Mutating an antibody Fv against POP5

The target was ribonuclease P/MRP protein subunit POP5 from Tubulinosematidae.

Target sequence: MVRIKFRYIGIKYSFDTLTKYNINNKTFLDIITNHIKIEHGEIGVSKLTDFQITDNYPNNNIILFRVGRESKETILKILNQIKVLNGKKCDFSILGVSGAIRNVKNKILKHLKNN

Starting Fv, numbered sequentially along each chain: VH: EVQLQQSGPELVQPGASVKISCKTSGYSITDDEIHWVKQSHGKSLEWIGGIFPADGETSYKQSFKDKATLTVDKSSSTAYMELNSLTSEDSAVYYCATEFGDYWGQGTLVTVSA VL: DILLTQSPAILSVSPGERVSFSCRASQSVNNLLHWFQQRINGSPRLLIEYATNLASGIPSRFSGSGSGTDFTLTINSVESEDIADYYCQQSKSDRSTFGSGTKLEIK

Backbone model:
């Protein structure tokens, strides 16, 4: 049986302040959906049915999530566009992107060991 | 140790087909994608396509959609690329690699003689 | 497809010199830009992944920088074993592309 192919994306976020600021799963989903809603309306938001956060590492500011294959470039564009959250400068950097979740988890583990 | 071992060099006539193998070891072939890259003599690397062996899904560069066919045999941990309707422009070294380029095969030289 | 432009085509330097390789993307690739080394008769070898992350087993004289459209690979003190071709590659698109390459020569 052919299944919908996903892309798993590991990200690290940072703020330009010394204040530790964690993004939980609901907050991350809201950030992404609100940005898409502003840019593309409710039709754009409906394409998030394949969006799922699979792991969250709040102590390290890392989130692992998936999107449908066709949404990868759009999600990466959105992450690049978000530079301010709650009035503070922020940045999202990509730790790994793969069709296989294990490959992204391995990139996350490598990052954690090197810090 | 992750290794990708490719089949040996091929000398073929125009119009023929060739099938290059890429045998993997040191990891489960279903855990990563296998990608194929063309390098003509003295030229840059050109991505051909990729296959995810776990589900058989493929992707191809548009210019290779009618040229290359990617398959996998999970029982032998071997990926294959078949090139059809060969011309002199297909003479190149062909590599297989894991998705991130962490591991590459040794390359397979294909020479299409006139 | 996303075009990666590497310049110059050839760099000639003396041993011990610092050298930088340029890669420019036709559109933003975030930090999904990777660098490879290929010695004569060898397979490509991953040097830098995700713009700045040194691959396993790669000497610390190699470093990467940049994001978006402009990327740089740097060797801070060139050694004779660094004679090779260097390629950038983007993985933002499912149709991954490589740059045209820069050949490093030692004077």
């Amino acid at each position: 049986m052919v299944r919908i192919k996903f892309r798993y994306i590991g990200i690290k976020y940072s703020f330009d302040t010394l204040t530790k600021y964690n993004i939980n799963n609901k907050t991350f989903l809201d950030i992404i959906t609100n940005h898409i809603k502003i840019e593309h309306g409710e039709i754009g938001v409906s394409k998030l049915t394949d969006f799922q956060i699979t792991d969250n590492y709040p102590n390290n500011n890392i989130i692992l999530f998936r999107v449908g294959r066709e949404s990868k470039e759009t999600i990466l564009k959105i992450l690049n566009q978000i530079k301010v959250l709650n009035g503070k400068k922020c940045d999202f950097s990509i730790l790994g992107v793969s069709g296989a979740i294990r490959n992204v988890k391995n990139k996350i583990l490598k990052h954690l060991k090197n810090n | 140790e992750v290794q990708l071992q490719q089949s040996g060099p091929e000398l073929v006539q125009p119009g023929a087909s060739v099938k290059i193998s890429c045998k993997t070891s040191g990891y489960s072939i279903t855990d990563d994608e296998i990608h194929w890259v063309k390098q003509s003599h003295g030229k840059s690397l050109e991505w051909i396509g990729g296959i995810f062996p776990a589900d058989g899904e493929t992707s191809y560069k548009q210019s290779f959609k009618d040229k290359a066919t990617l398959t996998v045999d999970k029982s032998s941990s071997t990926a294959y690329m078949e090139l059809n309707s060969l011309t002199s422009e297909d003479s190149a070294v062909y590599y297989c690699a894991t998705e991130f380029g962490d591991y590459w095969g040794q390359g397979t030289l294909v020479t299409v003689s006139a | 497809d996303i075009l990666l432009t590497q310049s110059p085509a050839i760099l000639s330097v003396s041993p011990g010199e610092r050298v930088s390789f340029s890669c420019r993307a036709s559109q933003s690739v975030n930090n999904l830009l990777h660098w490879f080394q290929q010695r004569i008769n060898g397979s490509p070898r991953l040097l830098i992944e995700y713009a700045t992350n040194l691959a396993s087993g790669i000497p610390s004289r190699f470093s990467g920088s940049g994001s978006g459209t402009d990327f740089t690979l740097t060797i801070n003190s060139v050694e004779s074993e660094d004679i090779a071709d260097y390629y950038c590659q983007q993985s933002k698109s499912d149709r991954s592309t490589f740059g045209s390459g820069t050949k490093l020569e030692i004077k």

Every structure and change in binding described here was predicted by computer, not measured.

Design 1. Light-chain N53V was a far better predicted binder than the starting Fv. Asn53, in CDR-L2, had no stable contact, and valine only grazed target Lys110. Elsewhere, light-chain Asn31 settled against target Ser93, while some polar contacts disappeared. These changes did not explain so large a gain. This design became the current lead.

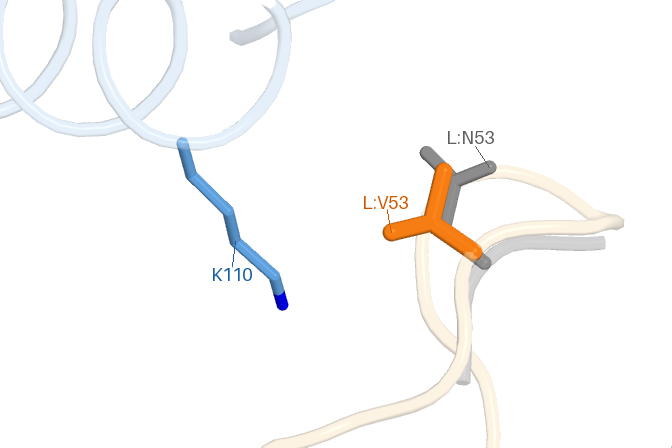
Light-chain N53V near target Lys110, with the old side chain gray, the new one orange and target residues blue. The close-ups each come from a single predicted structure, whose polar contacts are dashed; a bond that most other predictions lack is treated as absent in the text.

Design 2. Heavy-chain E33Q + E57K + light-chain N30W underperformed the current lead in silico. Lys57, in CDR-H2, paired with target Glu70 but put positive charge beside target Arg69, glutamate's former salt-bridge partner. Gln33 made no lasting contact. Trp30, in CDR-L1, lay across target Leu76, Lys77 and Asn80 but lost asparagine's hydrogen bond to the Leu76 backbone. Repulsion and lost bonding may have outweighed the extra packing.

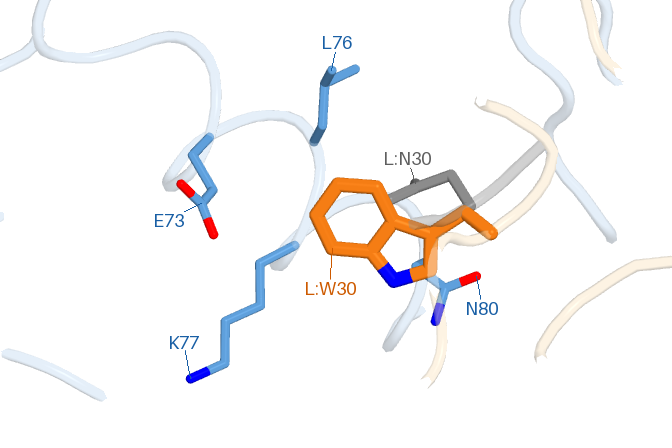
Light-chain N30W with target Glu73, Leu76, Lys77 and Asn80.

Design 3. Heavy-chain D32T + light-chain N31G + S91R was predicted to be very harmful, and the complex could not be modelled reliably. Asn31 had rested on target Ser93 and Ile94 and hydrogen-bonded to the latter's backbone, which glycine has no side chain to reproduce. Arg91 may also have been repelled by target Lys72, which Ser91's backbone had bonded. Asp32 had only brushed target Asn103.

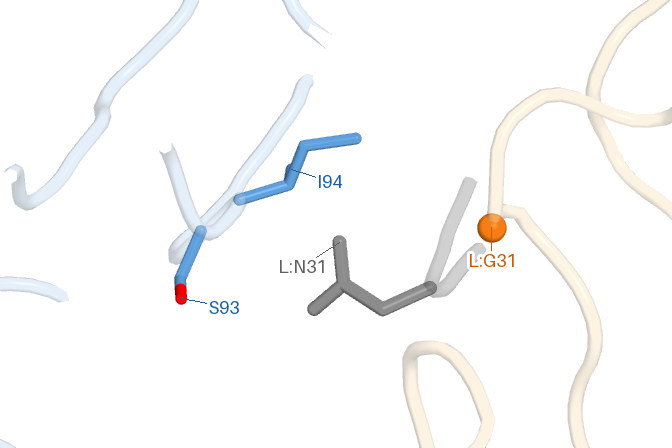
Light-chain N31G with target Ser93 and Ile94.

Design 4. Light-chain S28D + N31Y + S56D + K92D gave a much poorer predicted binder, with no trustworthy binding geometry. Both serines had been peripheral. Tyrosine replaced the amide that bonded to target Ile94's backbone, and aspartate put a short, charged group where Lys92 had leaned on hydrophobic target Leu76. Either might have been costly.

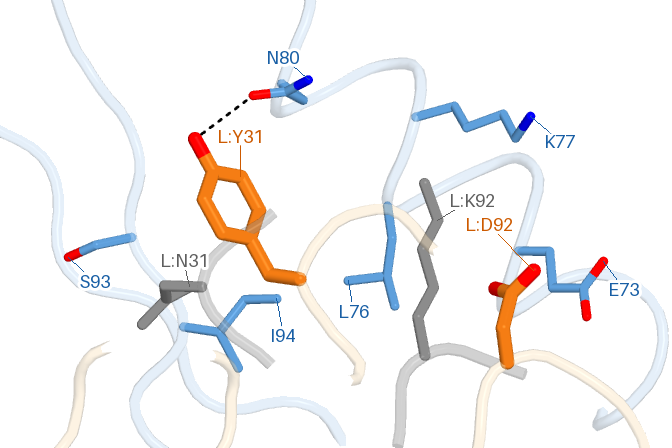
Light-chain N31Y + K92D with target Glu73, Leu76, Lys77, Asn80, Ser93 and Ile94.

Design 5. Heavy-chain D55R + light-chain Y50H + D94G underperformed badly in silico, leaving the Fv's placement uncertain. Asp55 and Asp94 had formed salt bridges with target Lys5 and Lys72, respectively. Tyr50, in CDR-L2, had covered target Ile94, Leu95 and Gly96 and bonded to the Val97 backbone. The smaller histidine probably could not reach as far.

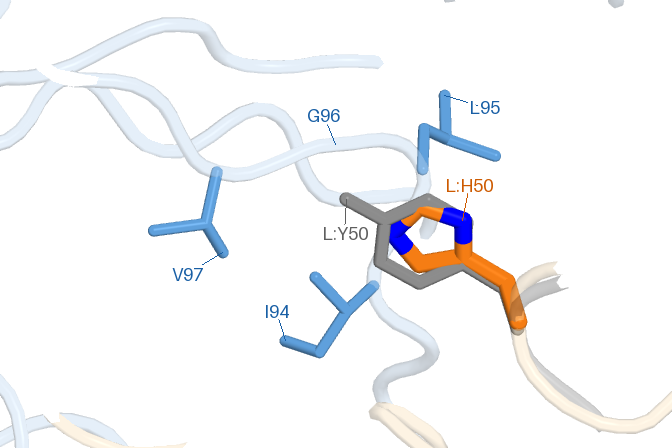
Light-chain Y50H, laid onto the earlier design's pose, with target Ile94, Leu95, Gly96 and Val97.

Design 6. Heavy-chain D31G + D32L + light-chain E49M + Y50D was also a far poorer predicted binder, without a dependable model. It removed the charges pairing Asp31 with target Arg102 and framework Glu49 with target Lys107 and Lys110. Tyr50's ring also left the target strand. These losses seemed likelier causes than replacing the marginal Asp32.

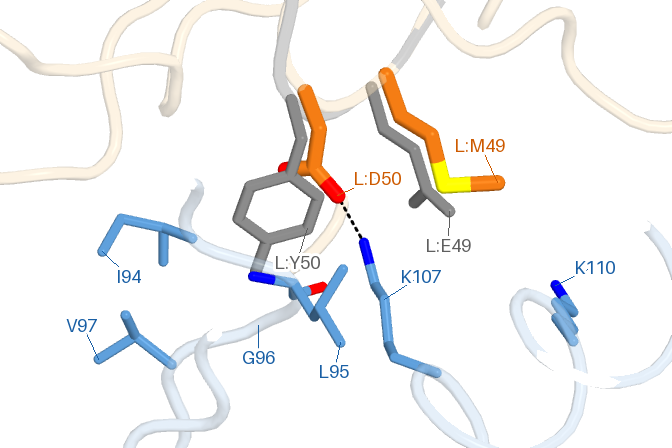
Light-chain Y50D + E49M with target Ile94 to Val97, Lys107 and Lys110.

Design 7. Heavy-chain I29F + light-chain S91V + K92F outperformed the current lead in silico. In CDR-L3, Phe92 spread from target Leu76 onto Lys77 and Asn80, although positions 91 and 92 lost their backbone hydrogen bonds to target Lys72. Light-chain Asn30 shifted from target Leu76 to Asn80. Position 29 made no stable contact before or after. Aromatic packing on the helix was a plausible but unisolated cause, and all three mutations were carried forward.

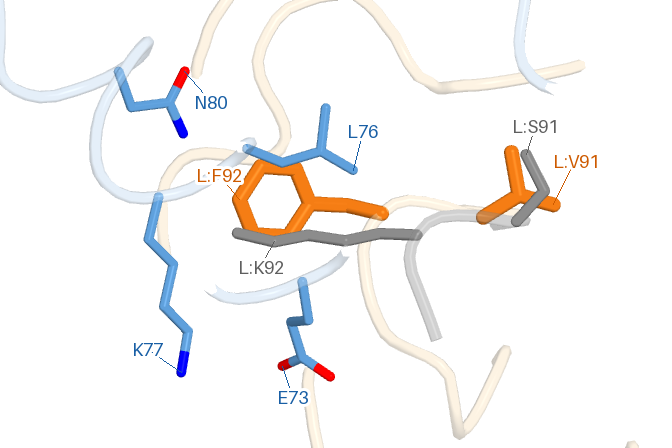
Light-chain K92F + S91V with target Glu73, Leu76, Lys77 and Asn80.

Design 8. Heavy-chain F100G + light-chain N30S + V53K + F92K was predicted to be severely harmful, and no convincing complex emerged. It removed Phe100 from target Val97, the light-chain ring from the Leu76 patch, and the Asn30 amide that linked target Asn80 and the backbone of target Phe92. Lys53 may additionally have repelled target Lys110, against which valine had come to rest.

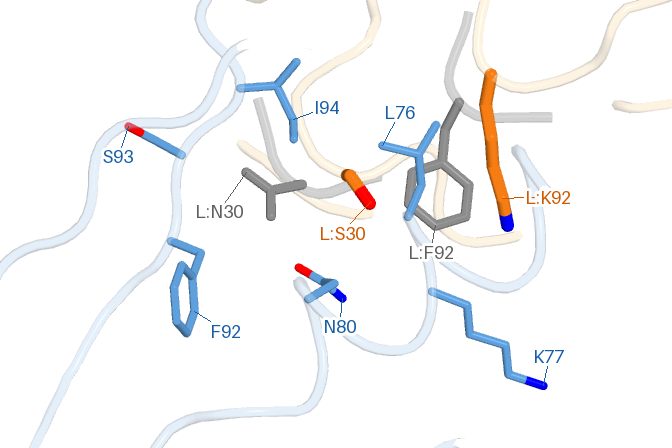
Light-chain F92K + N30S with target Leu76, Lys77, Asn80, Phe92, Ser93 and Ile94.

Design 9. Light-chain N30D alone made a far poorer predicted binder. Aspartate still touched target Asn80 but lost the hydrogen bonds to it and to the target Phe92 backbone. Asparagine and aspartate are nearly identical in shape, but only the amide normally donates hydrogen bonds. The site therefore appeared to need a well-placed donor.

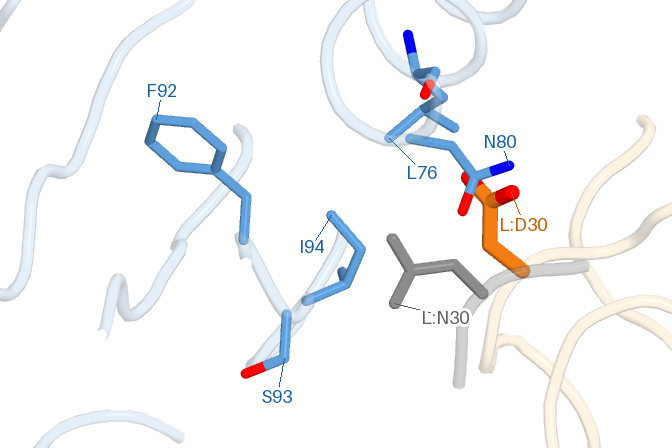
Light-chain N30D with target Leu76, Asn80, Phe92, Ser93 and Ile94.

Design 10. Heavy-chain A54G + E57D + F100G + light-chain L32A was a better predicted binder. Glu57 had paired only with target Arg69, whereas the shorter Asp57 also engaged Lys5 and Arg7. Heavy-chain Asp55 gained a salt bridge to target Arg7 too. Gly54 gave up a faint contact, Gly100 left target Val97, and Ala32 lost most packing on target Leu76 and Ile94. The richer charge network may have outweighed these losses. All four mutations entered the current lead.

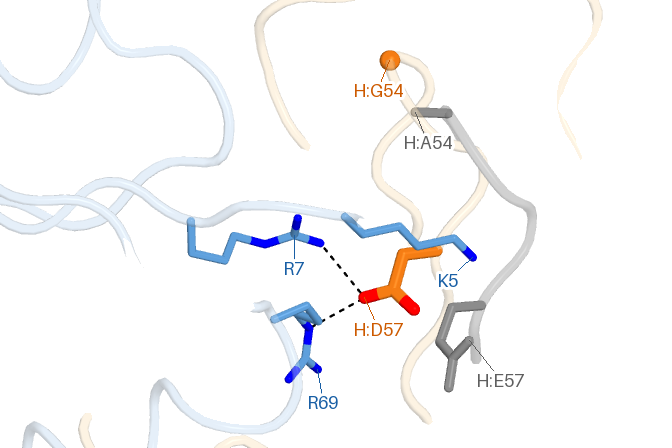
Heavy-chain E57D + A54G with target Lys5, Arg7 and Arg69.

Design 11. Heavy-chain S28Y + D31T + light-chain S28R + L54F underperformed in silico. Thr31, in CDR-H1, kept its backbone bond to target Asn103 but lost the Arg102 salt bridge and Ala100 packing. Arg28 exchanged a hydrogen bond with target Asn80 for an unfavorable approach to Lys83. Tyr28 found no partner, and Phe54 preserved a backbone bond to target Lys110. Poorer charge matching was a likely cause.

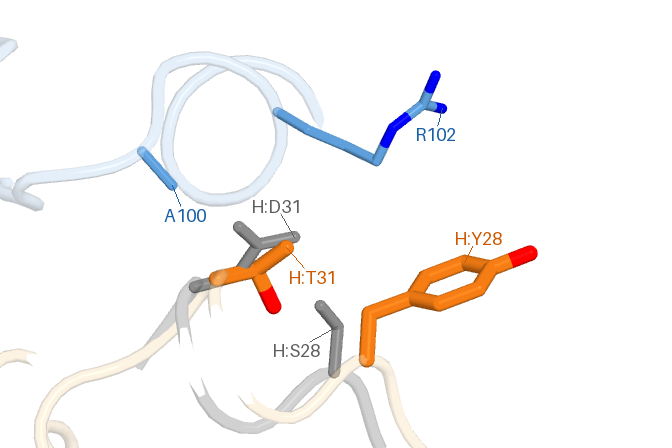
Heavy-chain D31T + S28Y with target Ala100 and Arg102.

Design 12. Heavy-chain D57S + light-chain S28D + N31Y + D94E was predicted to be very harmful. Ser57 still touched target Lys5 but surrendered its salt bridges. Tyr31 reached target Asp91 at the expense of the Ile94 backbone bond. Glu94 kept target Lys72 and switched its other salt bridge from Arg69 to Arg7, while Asp28 still bonded to target Asn80. The losses at 57 and 31 were the clearest suspects.

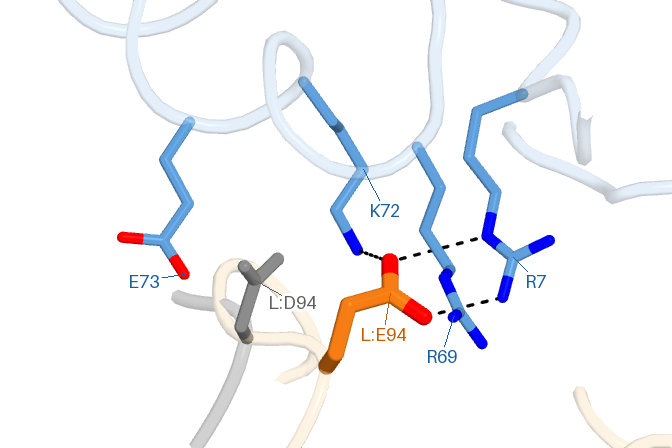
Light-chain D94E with target Arg7, Arg69, Lys72 and Glu73.

Design 13. Heavy-chain S59R + E99S + light-chain A32L gave a poorer predicted binder. Leu32 restored packing on target Leu76 and Ile94. However, Arg59 brought positive charge near target Lys72, and Ser99, in CDR-H3, lost glutamate's hydrogen bond to target Ser98. Any benefit from leucine may have been masked.

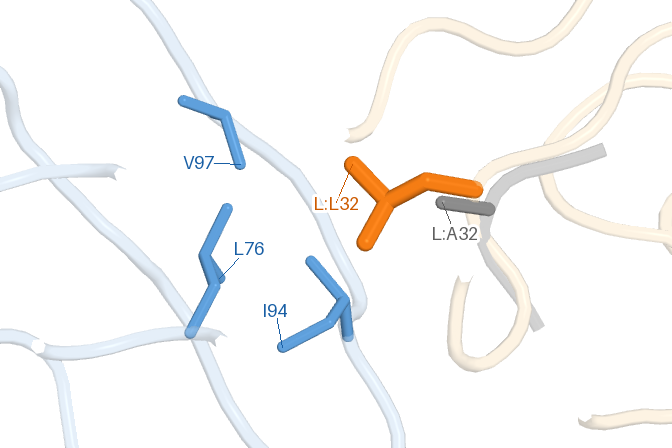
Light-chain A32L with target Leu76, Ile94 and Val97.

Design 14. Heavy-chain D55W + G56K + light-chain N30T + F92L underperformed the current lead in silico. Trp55 lay against target Arg3 and Lys5 but forfeited the Arg7 salt bridge, and Lys56 found no partner. Thr30 lost asparagine's hydrogen bonds, and Leu92 no longer reached target Asn80. The new packing apparently did not compensate.

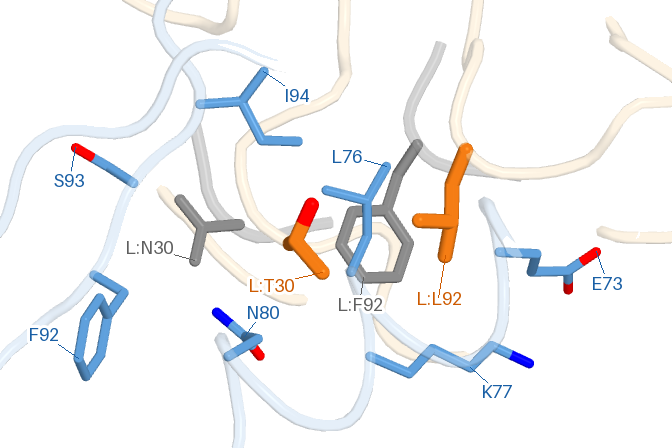
Light-chain F92L + N30T with target Glu73, Leu76, Lys77, Asn80, Phe92, Ser93 and Ile94.

Design 15. Heavy-chain D31S + S59D + light-chain E49Y + L54Y was a much poorer predicted binder. Ser31 lost the salt bridge to target Arg102. Tyr49 still contacted target Lys107 and Lys110 but could not pair with their charges. Asp59 had no stable contact, and Tyr54 kept its backbone bond. Neutral groups seemed poor substitutes for acids here.

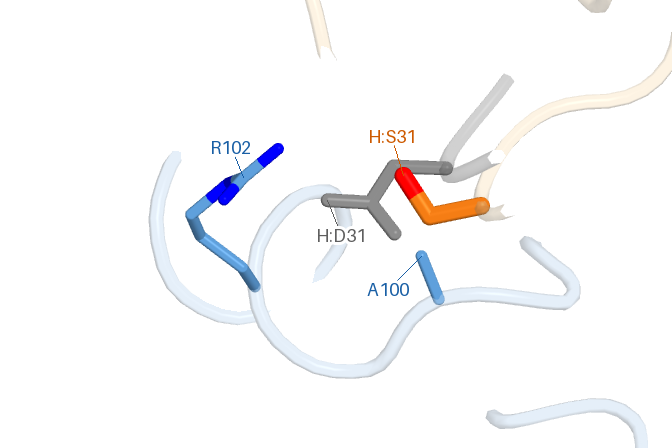
Heavy-chain D31S with target Ala100 and Arg102.

Design 16. Heavy-chain D32E was predicted to be harmless but no improvement. Both acids only skimmed target Asn103, so the extra length probably had little to act on. The current lead stayed.

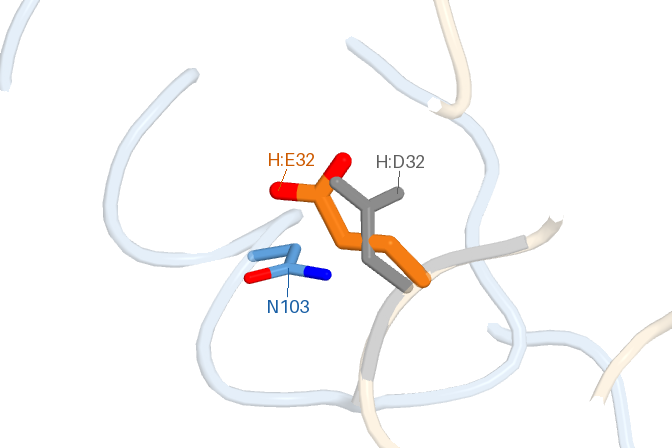
Heavy-chain D32E with target Asn103.

Design 10 was the best overall and a far better predicted binder than the start, with a confidently modelled interface. It carried heavy-chain I29F + A54G + E57D + F100G and light-chain L32A + N53V + S91V + K92F.

Final sequence: VH: EVQLQQSGPELVQPGASVKISCKTSGYSFTDDEIHWVKQSHGKSLEWIGGIFPGDGDTSYKQSFKDKATLTVDKSSSTAYMELNSLTSEDSAVYYCATEGGDYWGQGTLVTVSA VL: DILLTQSPAILSVSPGERVSFSCRASQSVNNALHWFQQRINGSPRLLIEYATVLASGIPSRFSGSGSGTDFTLTINSVESEDIADYYCQQVFSDRSTFGSGTKLEIK

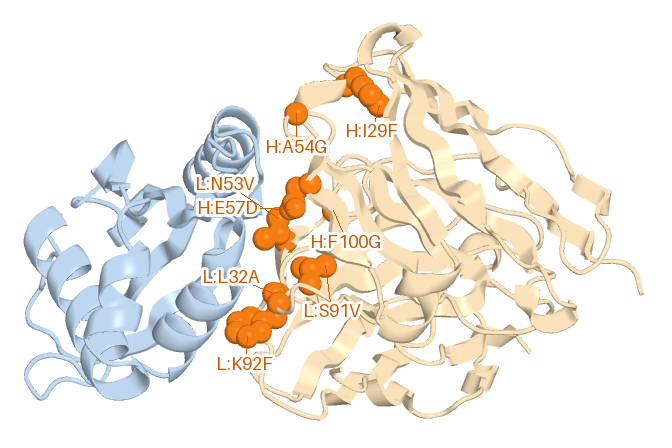
The final complex, with the target pale blue, the binder pale orange and side chains differing from the start as orange spheres.

The predictions favored acidic side chains facing this target's basic patches. Heavy-chain Glu33, Asp55 and Asp57 and light-chain Asp94 met the cluster of target Lys5, Arg7, Arg69 and Lys72. Heavy-chain Asp31 met target Arg102, and light-chain Glu49 met Lys107 and Lys110. Heavy-chain Glu99 added a hydrogen bond to target Ser98.

Between those patches, the models preferred light-chain amides at 30 and 31 to bond with the target backbone, tyrosine at 50 along the strand, and phenylalanine at 92 on the Leu76 helix. Valine at light-chain 53, near target Lys110, gave the only isolated gain. Heavy-chain Phe100 and light-chain Leu32 were dispensable, at least in combination with other mutations.

The predictions argued against placing positive charge near the basic patches, removing the paired acids, or replacing light-chain Asn30, Asn31 or Tyr50. Of these warnings, only the one for Asn30 rested on a single mutation.